A nanobody against a DUF542 domain-containing protein

The target was a DUF542 domain-containing protein, represented by this sequence: MTTATQSIREIVSSQPTAAAVLQRFDIDVCAQANESLNEACAHLQLSIEQVMEKLEDGAGMQDGARRANPSEFTPSRLIQHIVRVHHKNVRQELPQLVEMAHAIADKHSERAPELRKVELLVAELHAEMCEHLRKEEHVLFPYIAQVDEAPLLAFRPPQQCFSQVGQPVFVMVQEHERALLMLTELRQLTNDFKPPVWACAGFAALYEGMRGFATNLEEHIRLENDVLFPQAIAMEAELMQPGLVQAGAQ

The starting nanobody, numbered sequentially rather than by an antibody scheme, was: EVQLLESGGGEVQPGGSLRLSCAASGFTSITLFSSWYRQAPGKQREWVSTIFANGDTKYAESVKGRFTISRDNAKNTLYLQMSSLRAEDTAVYYCAKMVVVRDPSTGRYRLEMYWGQGTLVTVKP

A model of the two together, with the target as the first chain:
Amino acid sequence: MTTATQSIREIVSSQPTAAAVLQRFDIDVCAQANESLNEACAHLQLSIEQVMEKLEDGAGMQDGARRANPSEFTPSRLIQHIVRVHHKNVRQELPQLVEMAHAIADKHSERAPELRKVELLVAELHAEMCEHLRKEEHVLFPYIAQVDEAPLLAFRPPQQCFSQVGQPVFVMVQEHERALLMLTELRQLTNDFKPPVWACAGFAALYEGMRGFATNLEEHIRLENDVLFPQAIAMEAELMQPGLVQAGAQ
Amino acid sequence: EVQLLESGGGEVQPGGSLRLSCAASGFTSITLFSSWYRQAPGKQREWVSTIFANGDTKYAESVKGRFTISRDNAKNTLYLQMSSLRAEDTAVYYCAKMVVVRDPSTGRYRLEMYWGQGTLVTVKP
């Protein structure tokens, strides 16, 4: 039985993330639970092919299957990936690194005075990332998702001569640059997260945690800067003035 | 070829004024924003000011009230009017333009920052 002929109830039951996807298309998963996906899309004048594409994007992430290349995701699917993988990592790991950096600096700063600078940088990075994530999740990403789903949702951005996404992207890219500079300084202070041979297990755990966090944050920023934001800007421009976006100068 | 060419730098006394220009040519892509940066000897490049497509402007705190960014879309030229110049404003000033480009081989979009070659501003001690 194909997904198109499954009832809304069956889809939601077999794919836990499907309820959120269907609700974004204004499908009422409770009231329409007995309708097939075909019927629900027809009633709402939705492209069933595009709805199924978004459902399959979510299902691949749910199953723990081999990870698809995030660089090939649609903007909406990429947002889900960034929030679930990278923003979650920031929220879970960075506060713990702040606490560890404080404790290790208290214990070892006389032998390794650079630890006080590490402590300050990790705390600053935490504070800046909390605000950064909030701006992306509450303002920028919802707008990008609307732009990506505009044909399906009949969304029309305000008619204007210029991009609505440009100023938020400028702010995010600047904040990304500052975060990467802080990571570079952390690598310099820690000799690329290599603890001294005398370091206790806690000291080594701090540096390994920082290494893993840095790797995650660098990929996080690459996905936003190099994949999500350019696609969002181009899609917005096409909705405002079809055919405006062209190949760059070579 | 895309090109950004700065002009208007030079020597000036403290408290003086200069107007920098940046002529843009060859750009066919959507411009998100245009900016001025500067780099003093021995220091990292720092952001000075940005003007967005809608005309909104932002300034670094160190230059607010003294510098004004503007543009002339008909001439494809970006300006930085600098006044009340101080010794610490001495730097090479760069104009930059952020655009969206499409990679013809993959069809994917990317953000690209283009830079000018810089113009030296010296505020005498």
């Amino acid at each position: 039985m194909t997904t198109a002929t499954q009832s809304i109830r069956e889809i939601v039951s077999s794919q836990p993330t499907a309820a959120a996807v269907l609700q974004r298309f204004d499908i009422d998963v409770c009231a329409q639970a007995n309708e097939s996906l075909n019927e629900a899309c027809a009633h709402l004048q939705l492209s069933i092919e595009q709805v199924m594409e978004k459902l399959e994007d979510g299902a691949g992430m749910q199953d723990g299957a081999r990870r698809a290349n995030p660089s090939e995701f649609t903007p909406s699917r990429l947002i889900q990936h960034i929030v679930r993988v990278h923003h979650k990592n920031v929220r879970q790991e960075l506060p713990q690194l702040v606490e560890m950096a404080h404790a290790i600096a208290d214990k070892h700063s006389e032998r390794a005075p650079e630890l006080r600078k590490v402590e300050l940088l990790v705390a600053e990075l935490h504070a800046e990332m909390c605000e950064h994530l909030r701006k992306e999740e509450h303002v920028l990403f919802p707008y990008i998702a609307q732009v990506d789903e505009a044909p399906l949702l009949a969304f029309r951005p305000p008619q204007q001569c210029f991009s609505q996404v440009g100023q938020p992207v400028f702010v995010m890219v600047q904040e990304h640059e500052r975060a990467l500079l802080m990571l570079t300084e952390l690598r310099q202070l820690t000799n690329d997260f290599k603890p001294p041979v005398w370091a206790c297990a806690g000291f080594a755990a701090l540096y390994e945690g920082m290494r893993g966090f840095a790797t995650n944050l660098e990929e996080h920023i690459r996905l936003e800067n190099d994949v999500l934001f350019p696609q969002a800007i181009a899609m917005e421009a096409e909705l405002m003035q079809p055919g405006l976006v062209q190949a760059g100068a070579q | 070829e895309v090109q950004l060419l700065e002009s208007g730098g030079g020597e000036v006394q403290p408290g003086g004024s200069l107007r920098l220009s940046c002529a843009a040519s060859g750009f066919t892509s959507i411009t998100l924003f245009s900016s001025w940066y500067r780099q003093a000897p021995g220091k990292q490049r720092e952001w000075v000011s940005t003007i967005f497509a809608n005309g909104d402007t932002k300034y670094a705190e160190s230059v607010k009230g003294r510098f004004t960014i503007s543009r002339d879309n008909a001439k494809n030229t970006l300006y930085l009017q600098m006044s009340s110049l101080r010794a610490e404003d001495t730097a090479v000033y760069y104009c930059a333009k952020m655009v969206v480009v499409r990679d013809p081989s993959t069809g994917r979009y990317r953000l690209e920052m283009y830079w000018g070659q810089g113009t030296l501003v010296t505020v005498k001690p």

All structures and binding outcomes described here were computational predictions, and none was measured in an experiment.

The first round made the replacement Phe33Met in the nanobody's CDR1, which was predicted to weaken binding. Phe33 had rested against Phe170, an aromatic residue on a target helix, and methionine reached the same partner. A flexible chain probably matched that ring less well than another ring did. The binder's Tyr109 gained a backbone hydrogen bond to target Gln231, but this did not make up the difference. The starting design remained the baseline, the best design so far and the one on which the next replacement was made.

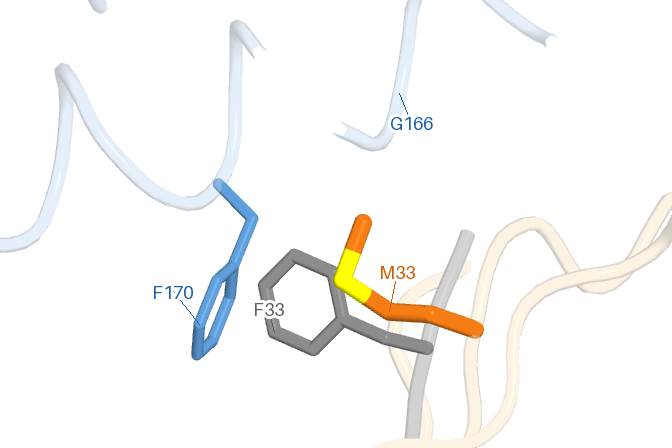
Phe33Met is shown with the old side chain in gray, the new one in orange, and target residues Gly166 and Phe170 in blue. Each close-up shows one of several predicted models, with close polar atoms joined by dashes; the discussion ignores those that don't recur across predictions.

Round two tried Leu32Glu, one position earlier in CDR1, and predicted binding was essentially unchanged. Leucine had touched target Gly166 and Ile233, whereas glutamate kept only the contact with Ile233. The backbone hydrogen bond from binder Tyr109 to target Gln231 appeared here too. Glutamate's methylene groups may have supplied enough nonpolar surface to stand in for leucine despite the charged tip. The replacement was not carried forward.

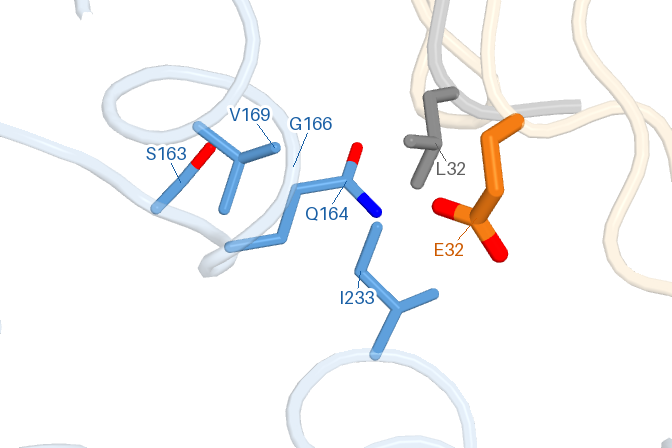
Leu32Glu is shown with target residues Ser163, Gln164, Gly166, Val169 and Ile233.

In round three, Leu111Val in CDR3 was expected to reduce affinity. Both side chains lay against Pro230 on a target helix, but valine is a carbon shorter and branches closer to the backbone. The binder's nearby Tyr109 lost its own contact with Pro230, while framework residue Trp47 picked up target Gln174. A looser fit of CDR3 around the proline was a plausible cause, and the baseline kept Leu111.

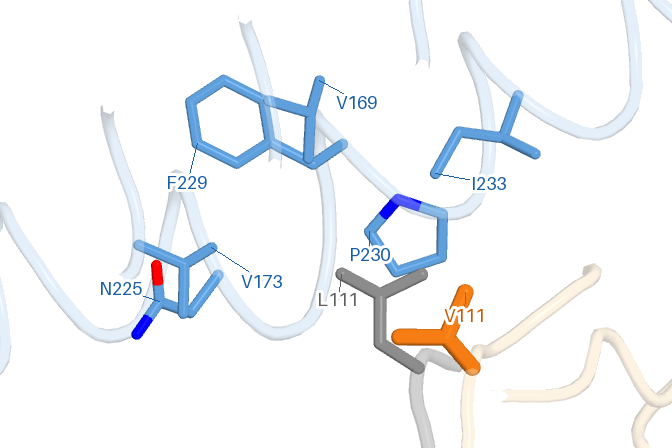
Leu111Val appears among target residues Val169, Val173, Asn225, Phe229, Pro230 and Ile233.

Round four tested Leu111Ile, which left the nanobody less likely to bind, by the model. Isoleucine preserved the contact with target Pro230 and added one with Ile233, so the contacts alone did not explain the result. It has the same size as leucine but, like valine, branches at the beta carbon, which suggested that shape mattered here as well as hydrophobicity. Leucine stayed.

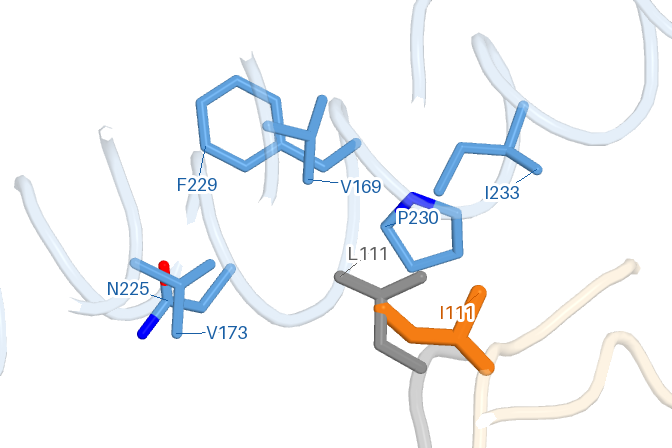
Leu111Ile is drawn with target residues including Phe229, Pro230 and Ile233.

Round five returned to CDR1 with Leu32Val, and predicted binding improved. Valine gave up leucine's contact with target Gly166 while holding on to Ile233, and Asn54 in the binder's CDR2 gained a backbone hydrogen bond to target Gln164. Glutamate had also left Gly166 without any benefit, so that loss was unlikely to be the whole reason. A compact hydrophobic side chain may have suited Ile233 while letting the neighboring loops settle against the target. The Val32 design became the baseline.

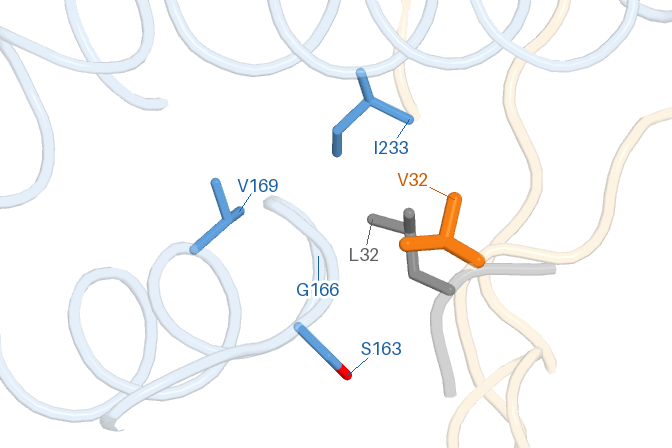
Leu32Val is shown alongside target residues Ser163, Gly166, Val169 and Ile233.

Val32Lys, in round six, was predicted to be severely damaging. Valine had nestled against target Ile233, but the lysine variant could not be placed reliably on the target, leaving no new contacts to interpret. Since glutamate had been tolerated at this position, simply carrying a charge seemed an insufficient explanation. Lysine's greater length, its positive sign or both may have been responsible. The baseline retained Val32.

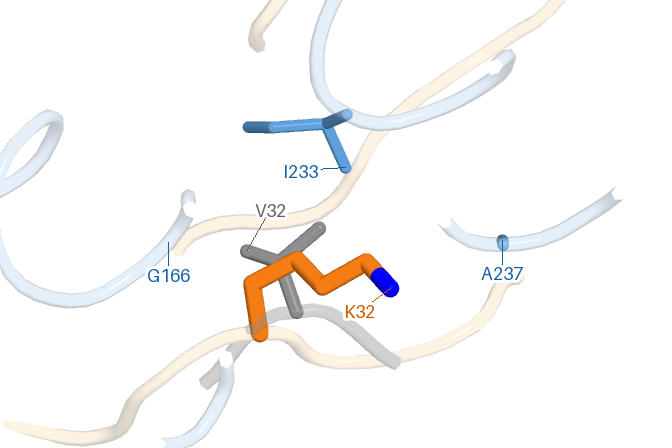
Val32Lys is shown with target residues Gly166, Ile233 and Ala237.

Round seven introduced Ile30Leu in CDR1, a replacement expected to enhance affinity. In the baseline, Ile30 touched Leu244 and Val245 near the end of the target chain. Leucine touched only Leu244, while the binder's Tyr109 came into contact with target Gln231. Moving the branch point may have eased the fit of the loop, although the contacts offered no clear explanation. Leu30 joined Val32 in the baseline.

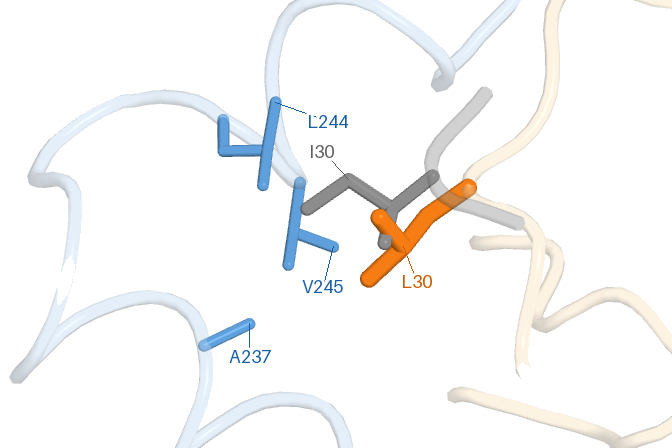
Ile30Leu appears with target residues Ala237, Leu244 and Val245.

In round eight, Phe33Trp was predicted to strengthen binding. Phenylalanine had met only target Phe170, while the larger tryptophan ring spanned both Val169 and Phe170. A hydrogen bond between binder Asp56 and target Ser163 disappeared, but broader coverage of the hydrophobic helix surface apparently outweighed it. Together with the methionine result, this pointed to a preference for a wide, flat aromatic side chain. Trp33 was carried forward with Leu30 and Val32.

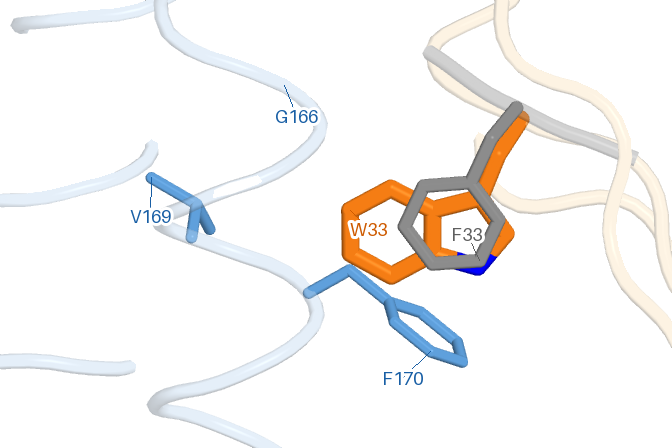
Phe33Trp is drawn beside target residues Gly166, Val169 and Phe170.

Round nine moved to CDR2 with Asp56Glu, which left predicted binding about the same. Aspartate only grazed target Gln167, and glutamate, with the same charge and an extra methylene, did no more. Elsewhere, the binder's Arg108 lost its hydrogen bond to the backbone of target Ser71 at no evident cost. Extra reach seemed to offer little at this edge of the interface, and the baseline kept Asp56.

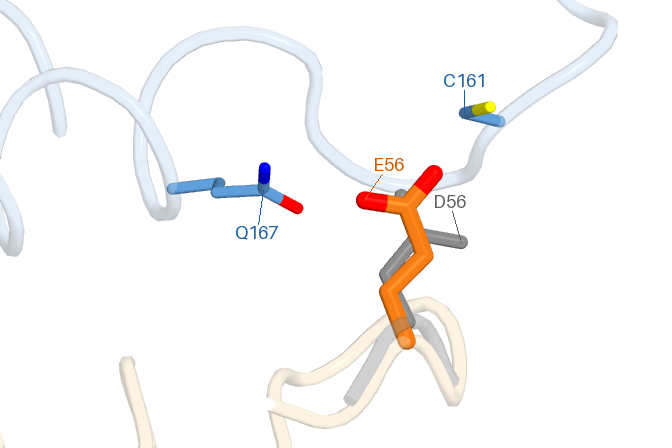
Asp56Glu is shown with target residues Cys161 and Gln167.

Asp56Asn followed in round ten and was predicted to be tolerated, with no clear gain. The neutral amide turned aspartate's glancing contact with target Gln167 into a hydrogen bond. Such bonds often add little at exposed sites, where both partners can bond to water instead, and that may have been the case here. The baseline did not change.

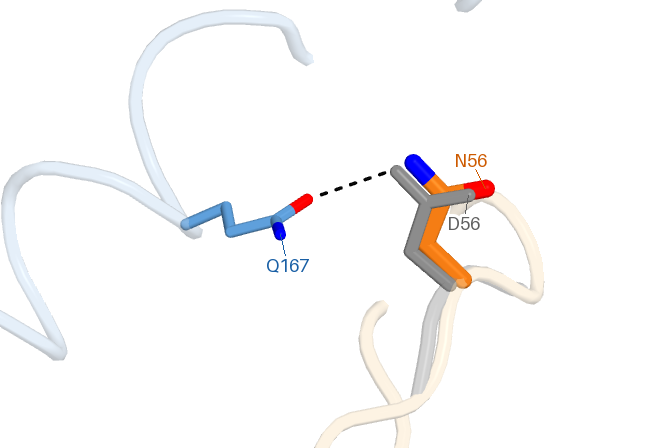
Asp56Asn is shown next to target residue Gln167.

Round eleven made the replacement Trp33Asn, and predicted binding was sharply reduced. Where tryptophan had covered target Val169 and Phe170, the small polar asparagine merely brushed Phe170. The likely cost was the loss of buried hydrophobic surface, consistent with tryptophan outperforming phenylalanine and phenylalanine outperforming methionine. Trp33 remained in place.

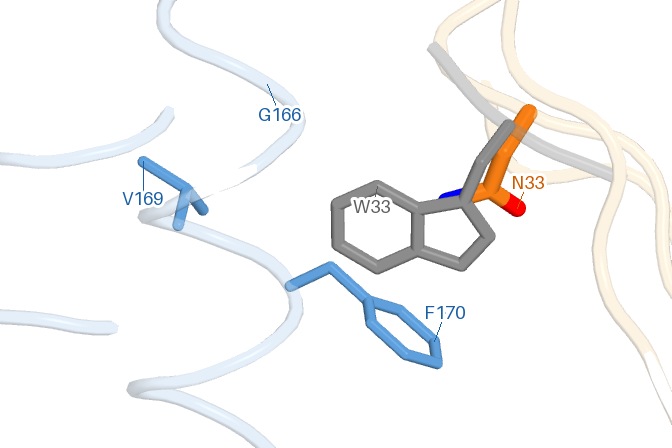
Trp33Asn appears beside target residues Gly166, Val169 and Phe170.

With Arg108Gln in CDR3, round twelve gave a design about as likely to bind as the baseline, by the model. Arginine had formed a hydrogen bond to the backbone of target Ser71 and leaned against Glu72, whereas glutamine made only faint contact with Ser71. As in round nine, losing that hydrogen bond made little difference, which suggested that these polar contacts were peripheral. The replacement was not kept.

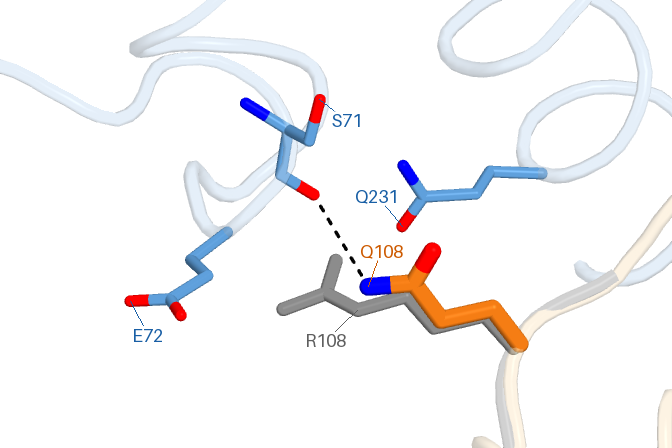
Arg108Gln is drawn with target residues Ser71, Glu72 and Gln231.

Round thirteen applied Leu111Ile to the baseline that now carried the CDR1 replacements, and it was again expected to reduce affinity. By this stage leucine touched both Pro230 and Ile233 of the target. Isoleucine kept Pro230 but traded Ile233 for Phe229, and the hydrogen bond from binder Arg108 shifted from the backbone of target Ser71 to that of Glu72. Because isoleucine had also fared worse in round four, when it did reach Ile233, an unfavorable beta-branched shape was a more consistent explanation than any single lost contact. Leu111 was retained.

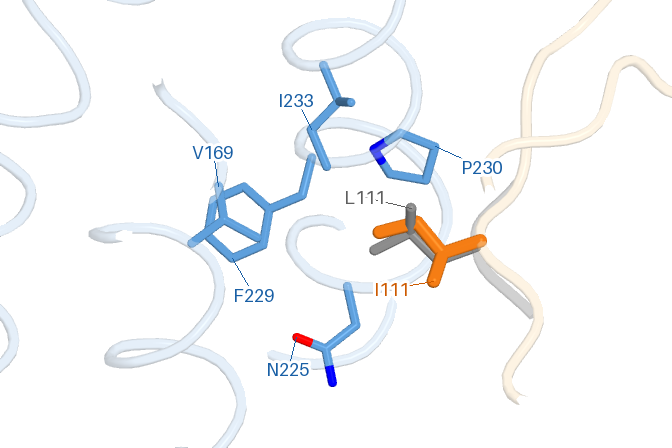
Leu111Ile is shown among target residues Val169, Asn225, Phe229, Pro230 and Ile233.

In round fourteen, Ser35Arg at the end of CDR1 was predicted to weaken binding greatly. Serine had sat just within reach of target Phe170, and with arginine the model found no trustworthy arrangement of the complex. Phe170 was already surrounded by binder side chains, so a long, charged residue may have had no room there, though no contacts were available to confirm this. The baseline kept Ser35.

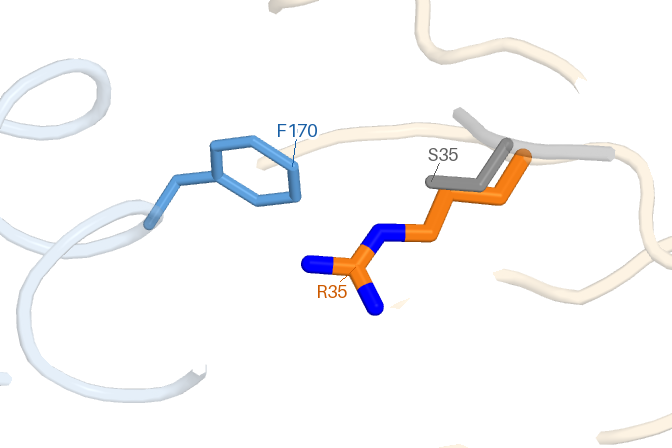
Ser35Arg is shown with target residue Phe170.

The best design overall was the one from round eight, Ile30Leu/Leu32Val/Phe33Trp, whose predicted binding was much improved over that of the starting nanobody. Its sequence was: EVQLLESGGGEVQPGGSLRLSCAASGFTSLTVWSSWYRQAPGKQREWVSTIFANGDTKYAESVKGRFTISRDNAKNTLYLQMSSLRAEDTAVYYCAKMVVVRDPSTGRYRLEMYWGQGTLVTVKP

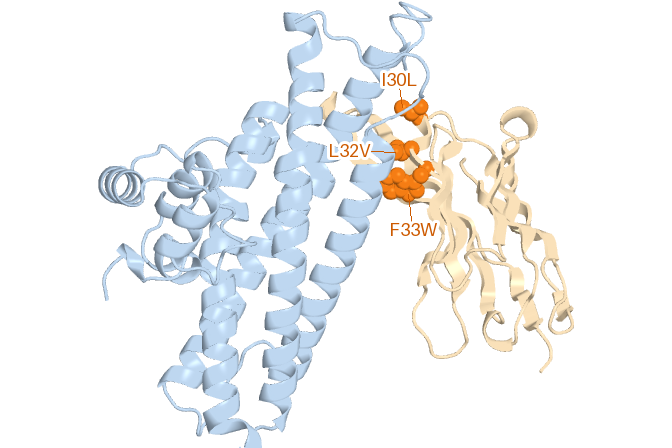
The whole final complex is shown with the target in pale blue, the binder in pale orange, and the side chains of Ile30Leu/Leu32Val/Phe33Trp as orange spheres.

The predictions favored a binder that covered two largely hydrophobic helical patches on this target. In the confidently modelled final complex, the first centered on target Phe170, which was enclosed by the binder's Trp33, Trp47, Thr50, Phe52 and Lys58, with further contacts to target Gly166, Gln167 and Val169. Of those binder positions only 33 was varied, and it did best with a large aromatic ring. The second patch comprised target Pro230, Ile233 and Ala234, met by the binder's Val32, Val100, Tyr109 and Leu111. There the predictions favored compact valine at position 32 and leucine at 111. They also preferred leucine to isoleucine at binder position 30, although it was not among the main contacts of the final complex.

Binder positions 56 and 108 accepted the polar alternatives tried, and their hydrogen bonds appeared to count for little. The choices to avoid, by the model, were methionine and especially asparagine at 33, beta-branched side chains at 111, and long, positively charged residues beside the hydrophobic patches, as with lysine at 32 or arginine in place of the small serine at 35.